Designing a nanobody against threonylcarbamoyl-AMP synthase

The target was threonylcarbamoyl-AMP synthase from Muribaculaceae, an enzyme that supplies an intermediate for tRNA modification.

The target sequence, possibly one domain of the protein, was: MIIERVYDSSINTKVIERAASLLDEGRLIAYPTDVNYAIGCHALRQASIDELCRLKGIDPRRQTLSVICNDMSQAAAYARIDNTAFRILRANLPGPFTFILPASTELPKVFKGRRSVGIRIPASPVARAIAEAIDAPLLSMTATDTDGTPLGEPDEVAVSYGDRSPIAMLIDAGSRRGDLTTVVDLTDPHSPEIIRQGAGQLI

The starting binder, a nanobody of 117 residues, was: QVQLQESGGGLVQPGGSLRLSCAASGSISSTYSNGWYRQAPGKQRELVAAISSSGRTNYADSVKGRFTISRDNAKNTVYLQMNSLKPEDTAVYYCTAFDNYTMRLYWGQGTQVTVSS

Folding the sequences together gives this model.
Amino acid sequence: MIIERVYDSSINTKVIERAASLLDEGRLIAYPTDVNYAIGCHALRQASIDELCRLKGIDPRRQTLSVICNDMSQAAAYARIDNTAFRILRANLPGPFTFILPASTELPKVFKGRRSVGIRIPASPVARAIAEAIDAPLLSMTATDTDGTPLGEPDEVAVSYGDRSPIAMLIDAGSRRGDLTTVVDLTDPHSPEIIRQGAGQLI
Amino acid sequence: QVQLQESGGGLVQPGGSLRLSCAASGSISSTYSNGWYRQAPGKQRELVAAISSSGRTNYADSVKGRFTISRDNAKNTVYLQMNSLKPEDTAVYYCTAFDNYTMRLYWGQGTQVTVSS
Repeated sequence: MIIERVYDSSINTKVIERAASLLDEGRLIAYPTDVNYAIGCHALRQASIDELCRLKGIDPRRQTLSVICNDMSQAAAYARIDNTAFRILRANLPGPFTFILPASTELPKVFKGRRSVGIRIPASPVARAIAEAIDAPLLSMTATDTDGTPLGEPDEVAVSYGDRSPIAMLIDAGSRRGDLTTVVDLTDPHSPEIIRQGAGQLI
Repeated sequence: QVQLQESGGGLVQPGGSLRLSCAASGSISSTYSNGWYRQAPGKQRELVAAISSSGRTNYADSVKGRFTISRDNAKNTVYLQMNSLKPEDTAVYYCTAFDNYTMRLYWGQGTQVTVSS
């Protein structure tokens, strides 16, 4: 596992380009978000999604998967966003939210079984820059210790995933609080519902 | 699969206190986040208090400083301590468990809290 340091205020584009190259090859990476560290892959590559699910012990048929997009334009390509949903998203993003929306047909069939996708546009620029560089959504699963506690420290991520893990790269952008996103069910935009209260305060 | 049962509701005078309990069948592990919601007649259900899998708490502005959520994993129980109760707190209170692994939300049956003279 290669460890590369970046700073939120001055993101090294060579590190982003290396991360994008690994993702385009189908590799897994660890990277910072605005709330914690995440493990991710290229969200349009079924084999990479399968490998990440095996690493995390997740059955993708039983769980809504979440992706990071760079901006609203990228999100609109992969989720169904009507005018009501758009107003809610614009008021709250970028920010520490996961909005559950109907998935578009542009996503792999693993998303089609549940017909929904979690959309994130994090305030932290690193994950958005990666999604921009690969021109695709970045699959996002929380990096956790063995007890399931979200990891905000890059050295803890390295300890938890470094030895026997298929993760090719960790992007170290310093500490995060180890929070979780606020999850909002927005599959019916006229009846939004918070289903997990995290760091975001829904407007 | 998690089943949740609330208890501790009832009638109380303004300024009084109640403690709600929520017993879970099955383990409330470090992978679950918990919450308390309330619904007054004719109103939409609202989140009142939340506790994350790591123990971080959040409260609605209307109850901040008066209500405290806590969790005892050994007893599989979530609590809501309600102090300085107001008539506006009258509602059915529901506990929840959110499985951060599956992203499923489980609801209890609800317990009535009535604050009146």

Residues are numbered sequentially along each chain, with no antibody numbering scheme. Every structure and every effect on binding described here was computed, not measured.

The site centred on the target's strand from E193 to R196 and the loop after it, flanked by V183, the region from R177 to L180, and loops around Q63 and D147. The nanobody's framework lay along the strand, CDR2 faced D179 and Q197, CDR1 reached D147 and R196, and CDR3 stretched from I195 toward Q63. Each candidate carried one substitution in the binder and was compared with the incumbent, the best design up to that point.

1. Y101N, in CDR3, was predicted to improve binding. The tyrosine had packed against the target's G57 and I58 and hydrogen-bonded to the backbone of G57 and D59. Asparagine gave these up and kept only the main-chain hydrogen bond to Q63. Elsewhere, binder M103 gained packing on target I100, binder R104 came near the like-charged target R62, and binder R56 stopped packing on target D179. The contacts do not readily explain the gain, though a smaller residue may have let the loop settle better. This candidate became the incumbent.

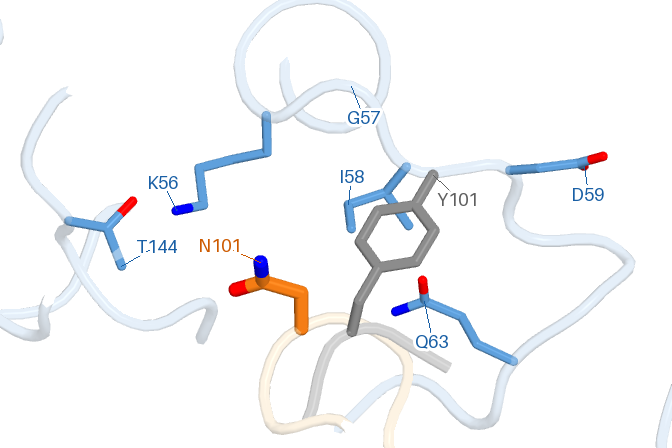
Y101N is shown near target G57, I58, D59 and Q63, with the old side chain in gray, the new one in orange and the target's residues in blue. In every panel, a dashed line is a polar contact in that particular model; the text follows the consensus of the predictions, so the two can differ.

2. With R104Q, also in CDR3, predicted binding was greatly diminished. The arginine's only notable relation to the target had been its closeness to R62, another positive residue, so a neutral replacement might have been expected to help. Instead, the candidate could not be placed on the target with confidence. The old contacts offered no reason for this, and the substitution was dropped.

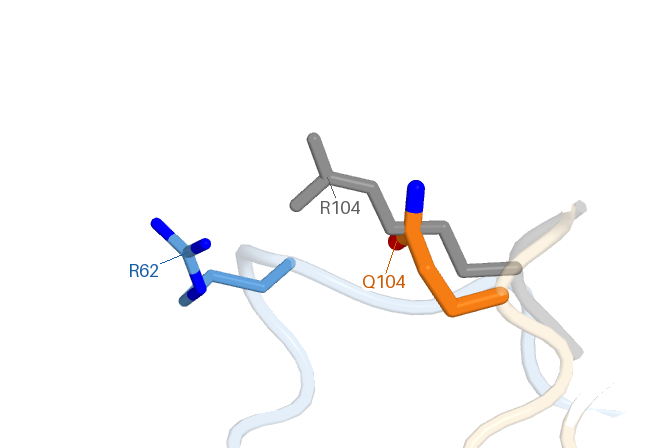
R104Q is shown beside target R62.

3. The binder with F98S was expected to bind far less tightly than the incumbent. In the incumbent, this CDR3 phenylalanine rested on the target's V183, I195 and R196, and with serine no reliable binding arrangement emerged. A small polar side chain presumably left that largely nonpolar surface uncovered.

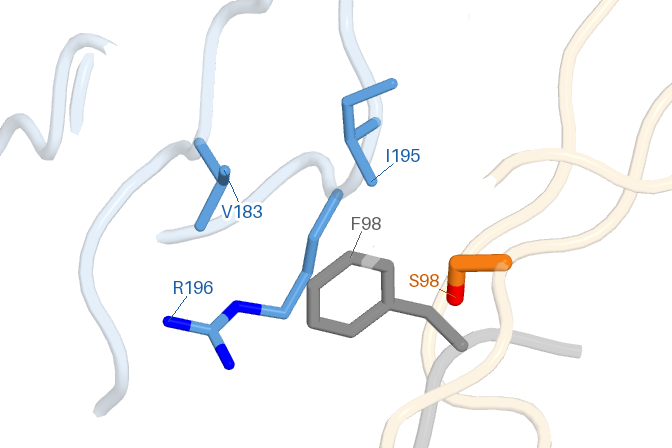
F98S is shown with target V183, I195 and R196.

4. The F98M mutant looked like a large step backward in predicted binding. Methionine is hydrophobic and fairly long, yet it too gave no dependable model of the complex. Taken with the serine result, this suggested that the patch formed by target V183, I195 and R196 needed the breadth and rigidity of a ring as well as nonpolar character. F98 stayed.

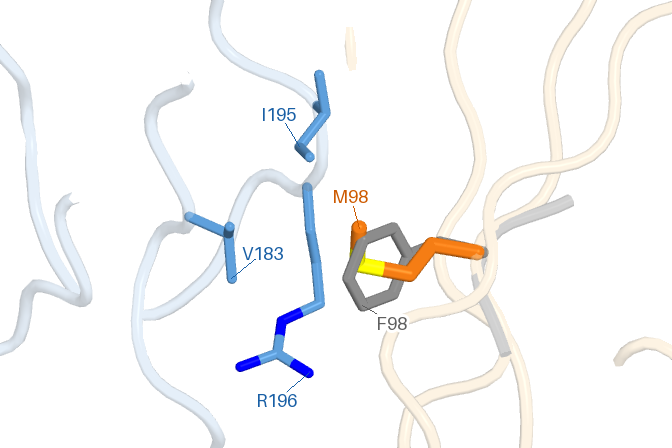
F98M is shown against target V183, I195 and R196.

5. N101F was predicted to impair binding severely. The incumbent's asparagine had made a main-chain hydrogen bond to target Q63, whereas the phenylalanine candidate had no trustworthy position on the target. The original tyrosine had been accommodated here, so size alone was an unlikely cause. Tyrosine and asparagine both carry polar groups, and a ring unable to hydrogen-bond may have been ill suited to the exposed backbone around target G57.

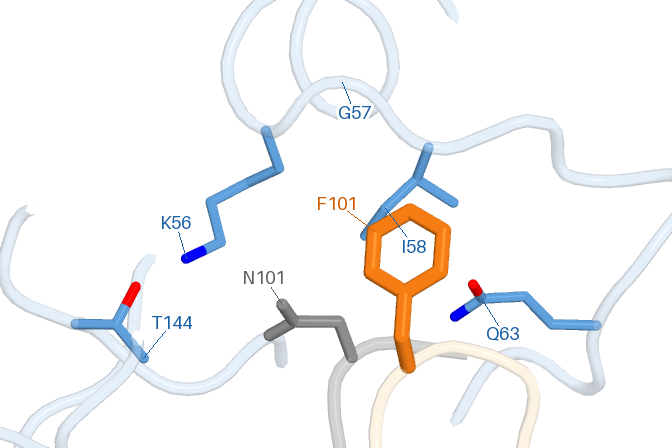
N101F is shown near target K56, G57, I58, Q63 and T144.

6. With N58D, in CDR2, predicted binding was greatly enhanced. Aspartate kept the packing that asparagine had made on target Q197 and added a hydrogen bond to target Q201. The binder's framework residue L47 also gained packing on target I194. A carboxylate is a strong acceptor for a glutamine amide, and it takes about the same room as asparagine, so it plausibly secured this edge of the site without crowding it. The new incumbent carried both Y101N and N58D.

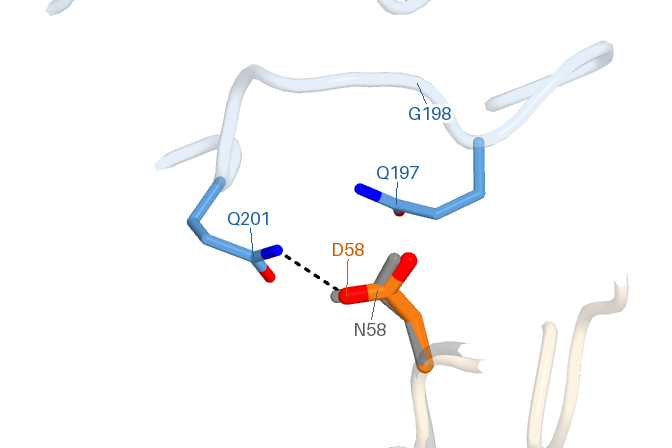
N58D is shown with target Q197, G198 and Q201.

7. The binder with N100D, in CDR3, was expected to bind less tightly than the incumbent. Packing on target L180 remained, the hydrogen bond to target R196 became a salt bridge, and binder T31 gained packing on target G148. On paper these changes looked favorable. One possible reason for the loss is that stripping water from a charge beside a leucine cost more than the salt bridge returned. The neutral asparagine was kept.

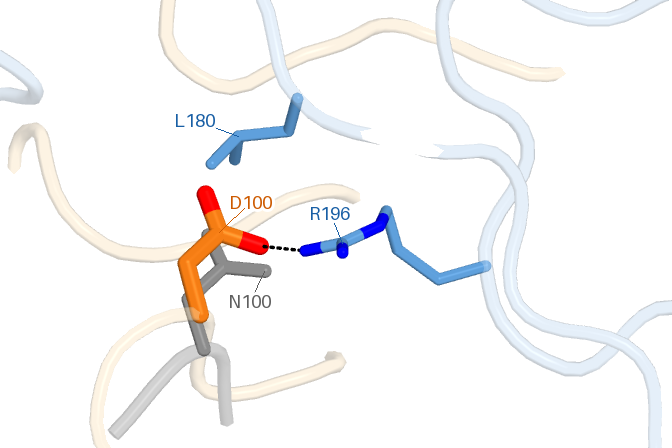
N100D is shown with target L180 and R196.

8. Y32I, in CDR1, looked like a major setback for predicted binding. Neither tyrosine nor isoleucine made lasting contact with the target, and the only change at the interface was that binder L47 no longer packed on target I194. That hardly explained so large an effect. The tyrosine may have supported the nanobody's own loops in a way that a branched aliphatic residue could not.

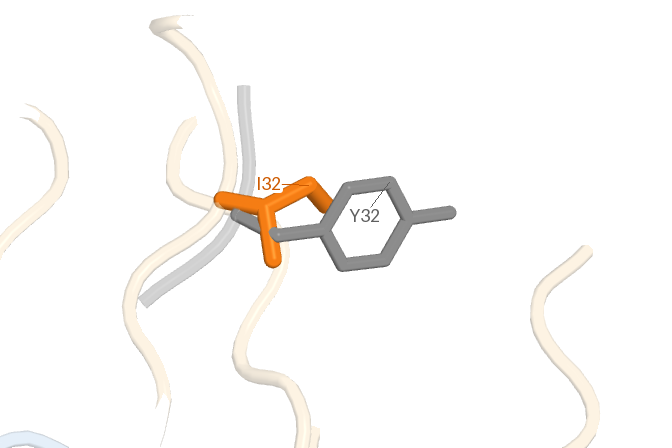
Y32I is shown with no target residue close enough to be drawn.

9. T31A, in CDR1, was predicted to make no real difference to binding. Threonine had only grazed target D147, and alanine brushed D147 and G148, while the neighboring binder S30 gained a hydrogen bond to target T149. The position appeared to lie on the rim, where either small side chain would serve. With no clear gain, the incumbent stood.

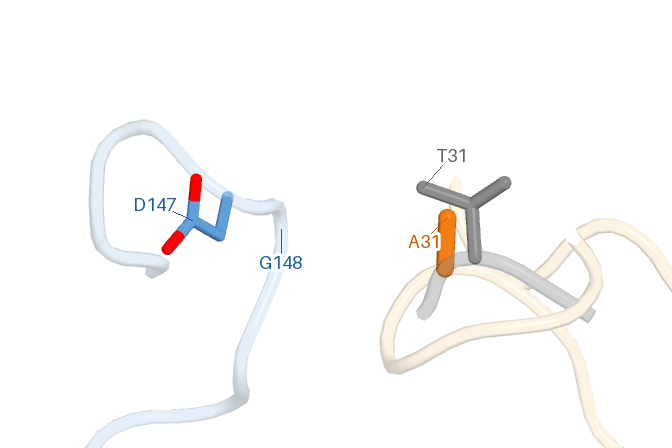
T31A is shown near target D147 and G148.

10. With S29F, again in CDR1, predicted binding was diminished. Neither the serine nor the phenylalanine engaged the target consistently, so the contacts gave no explanation. A bulky hydrophobic group with no partner across the interface may have disturbed the loop. Serine was retained.

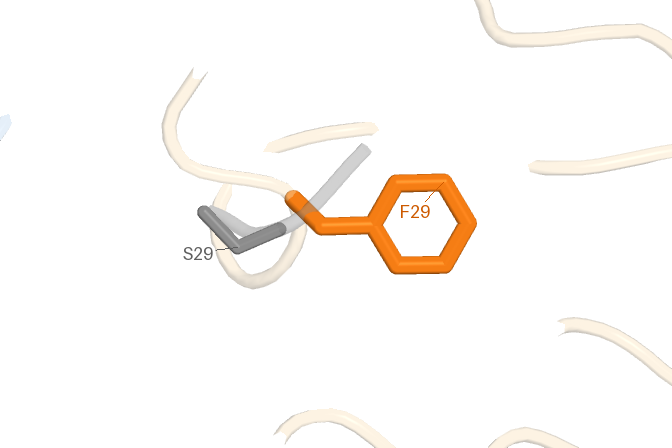
S29F is shown with no target residue near enough to appear.

11. The binder with L105A, in CDR3, was expected to bind about as tightly as the incumbent. Leucine had packed on target I195, and alanine lost that contact. Binder W107 gained packing on target E193, while binder L47 lost its hold on target I194. The leucine contact therefore seemed dispensable, perhaps because W107 compensated. The substitution was not carried forward.

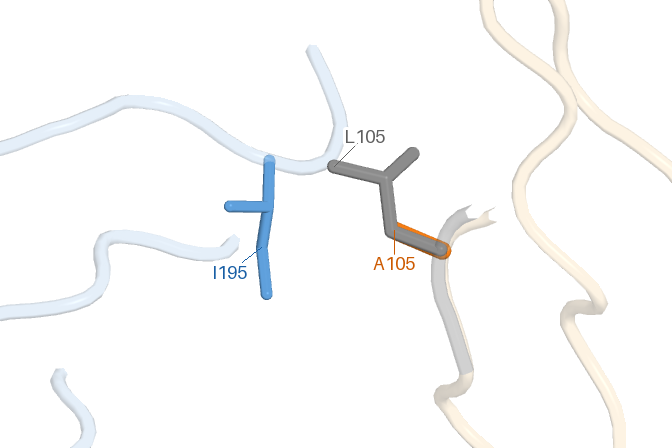
L105A is shown beside target I195.

12. R56H, in CDR2, looked like a large step backward in the prediction. Arginine had formed a salt bridge with target D179 and a hydrogen bond to the backbone of target G198, despite lying near the positive R177. With histidine, the binder's placement became uncertain. Being shorter and mostly uncharged at neutral pH, histidine probably could not serve both partners.

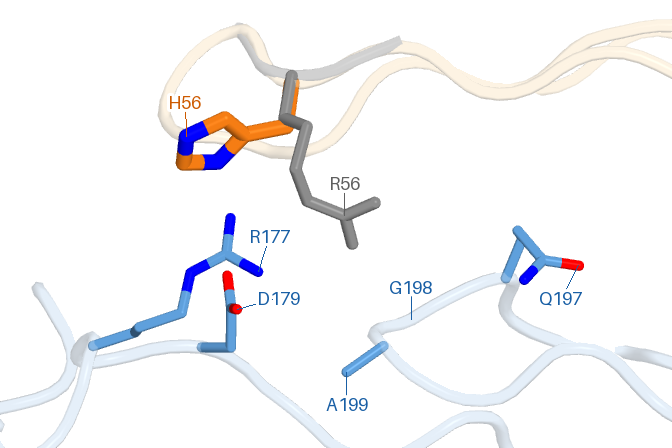
R56H is shown near target R177, D179, Q197 and G198, with the variant laid onto the earlier design's pose.

13. L105R was predicted to weaken binding a great deal. Where leucine had rested against target I195, arginine yielded no convincing complex. Since alanine had been tolerated, the loss of leucine was unlikely to be the cause. More likely, a long, positively charged side chain was unwelcome against a hydrophobic residue, with the target's own R196 nearby. Leucine stayed.

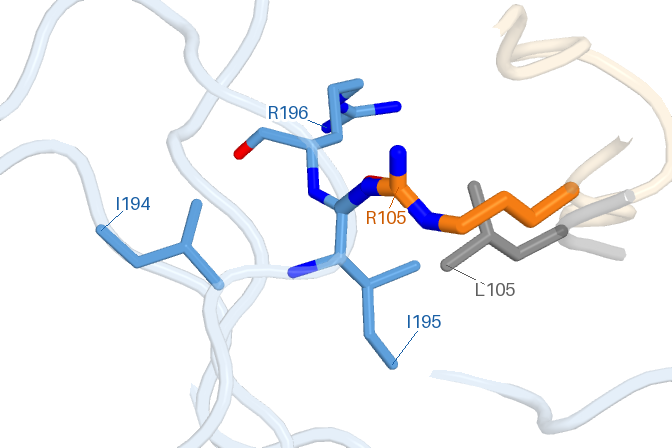
L105R is shown with target I194, I195 and R196.

14. With R104Q, now tried on the incumbent containing N58D, predicted binding was essentially preserved. Glutamine removed the like-charge pairing with target R62 and only skimmed R62 and R114, while binder L47 lost its packing on target I194. The same substitution had fared far worse in candidate 2, before N58D was present. The firmer CDR2 contact may have made the complex more tolerant, or the earlier result may have reflected uncertainty in the prediction. Neither attempt showed a benefit, so R104 remained.

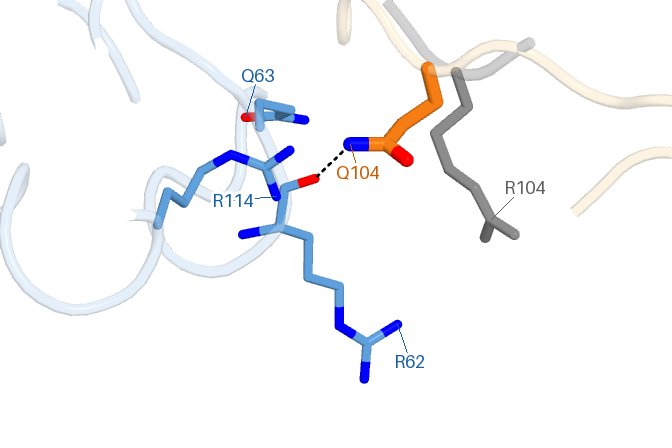
R104Q is shown near target R62, Q63 and R114.

15. The binder with S33I, in CDR1, was expected to bind far more weakly than the incumbent. Serine had sat against target R196, which also contacted the binder's F98 and N100. The isoleucine candidate could not be positioned reliably. Its larger, branched, nonpolar side chain probably crowded a spot with room only for something small.

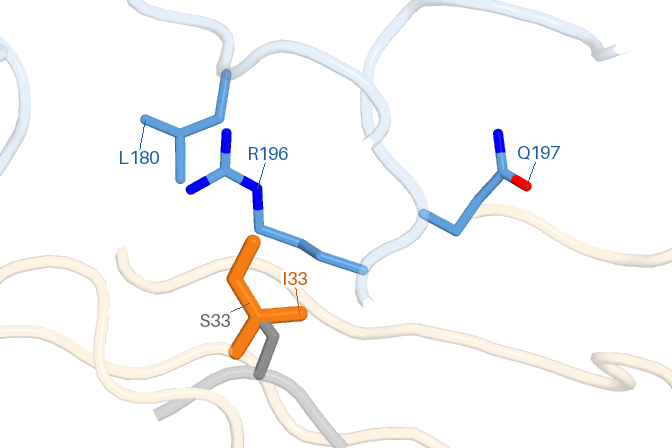
S33I is shown with target L180, R196 and Q197.

16. The R56S mutant looked like a heavy loss in predicted binding. Serine had neither the charge to pair with target D179 nor, presumably, the reach to meet the backbone of G198, and no well-defined complex was obtained. Together with the histidine result, this suggested that arginine's length and charge were worth more than any repulsion from target R177.

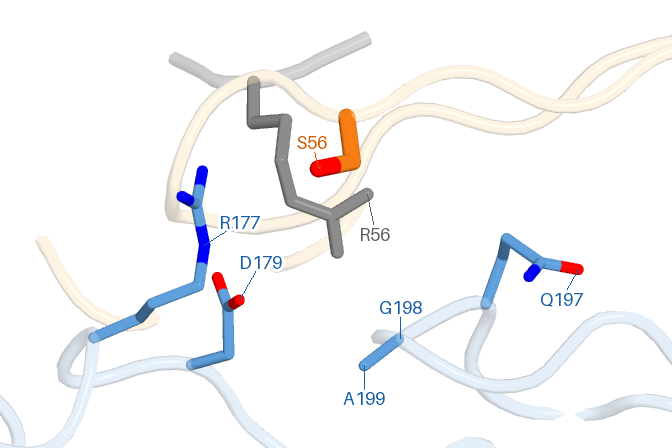
R56S is shown near target R177, D179, Q197 and G198.

The best design overall was candidate 6, which carried Y101N and N58D. It was predicted to bind far better than the starting nanobody, and its interface was modelled with confidence.

Its sequence was: QVQLQESGGGLVQPGGSLRLSCAASGSISSTYSNGWYRQAPGKQRELVAAISSSGRTDYADSVKGRFTISRDNAKNTVYLQMNSLKPEDTAVYYCTAFDNNTMRLYWGQGTQVTVSS

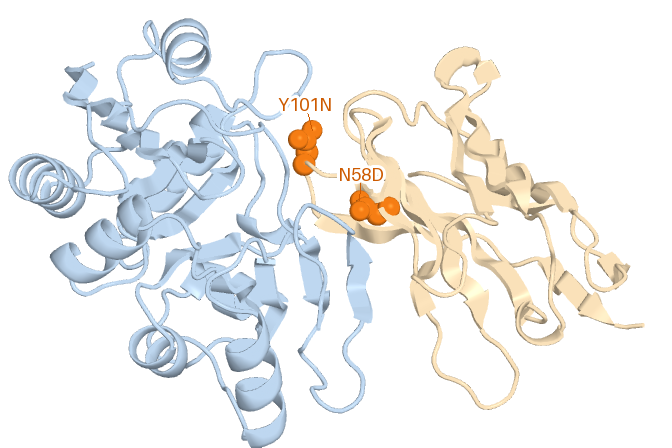
The whole final complex is shown with the target in pale blue, the binder in pale orange and the side chains that differ from the start as orange spheres.

The predictions favored a binder that covered the target's V183, I195 and R196 with an aromatic ring at position 98, and flanked R196 with a small residue at 33 and a neutral amide at 100. In CDR2, they favored arginine at 56 to reach target D179 and G198, and aspartate at 58 to hydrogen-bond with Q201. At 101, a compact polar side chain did best. The binder's framework also contributed, with Y37 and L47 on target I194, R45 paired with E193, and Q44 bonded to S191 and P192, although these positions were never varied.

Binder positions 31 and 105 accepted alanine, while the tolerance of 104 for glutamine differed between backgrounds. The predictions argued against shortening R56, removing the ring at 98, adding bulk at 33, or placing aspartate at 100, phenylalanine at 101 or arginine at 105. They also favored keeping S29 and Y32, even though neither held on to the target directly.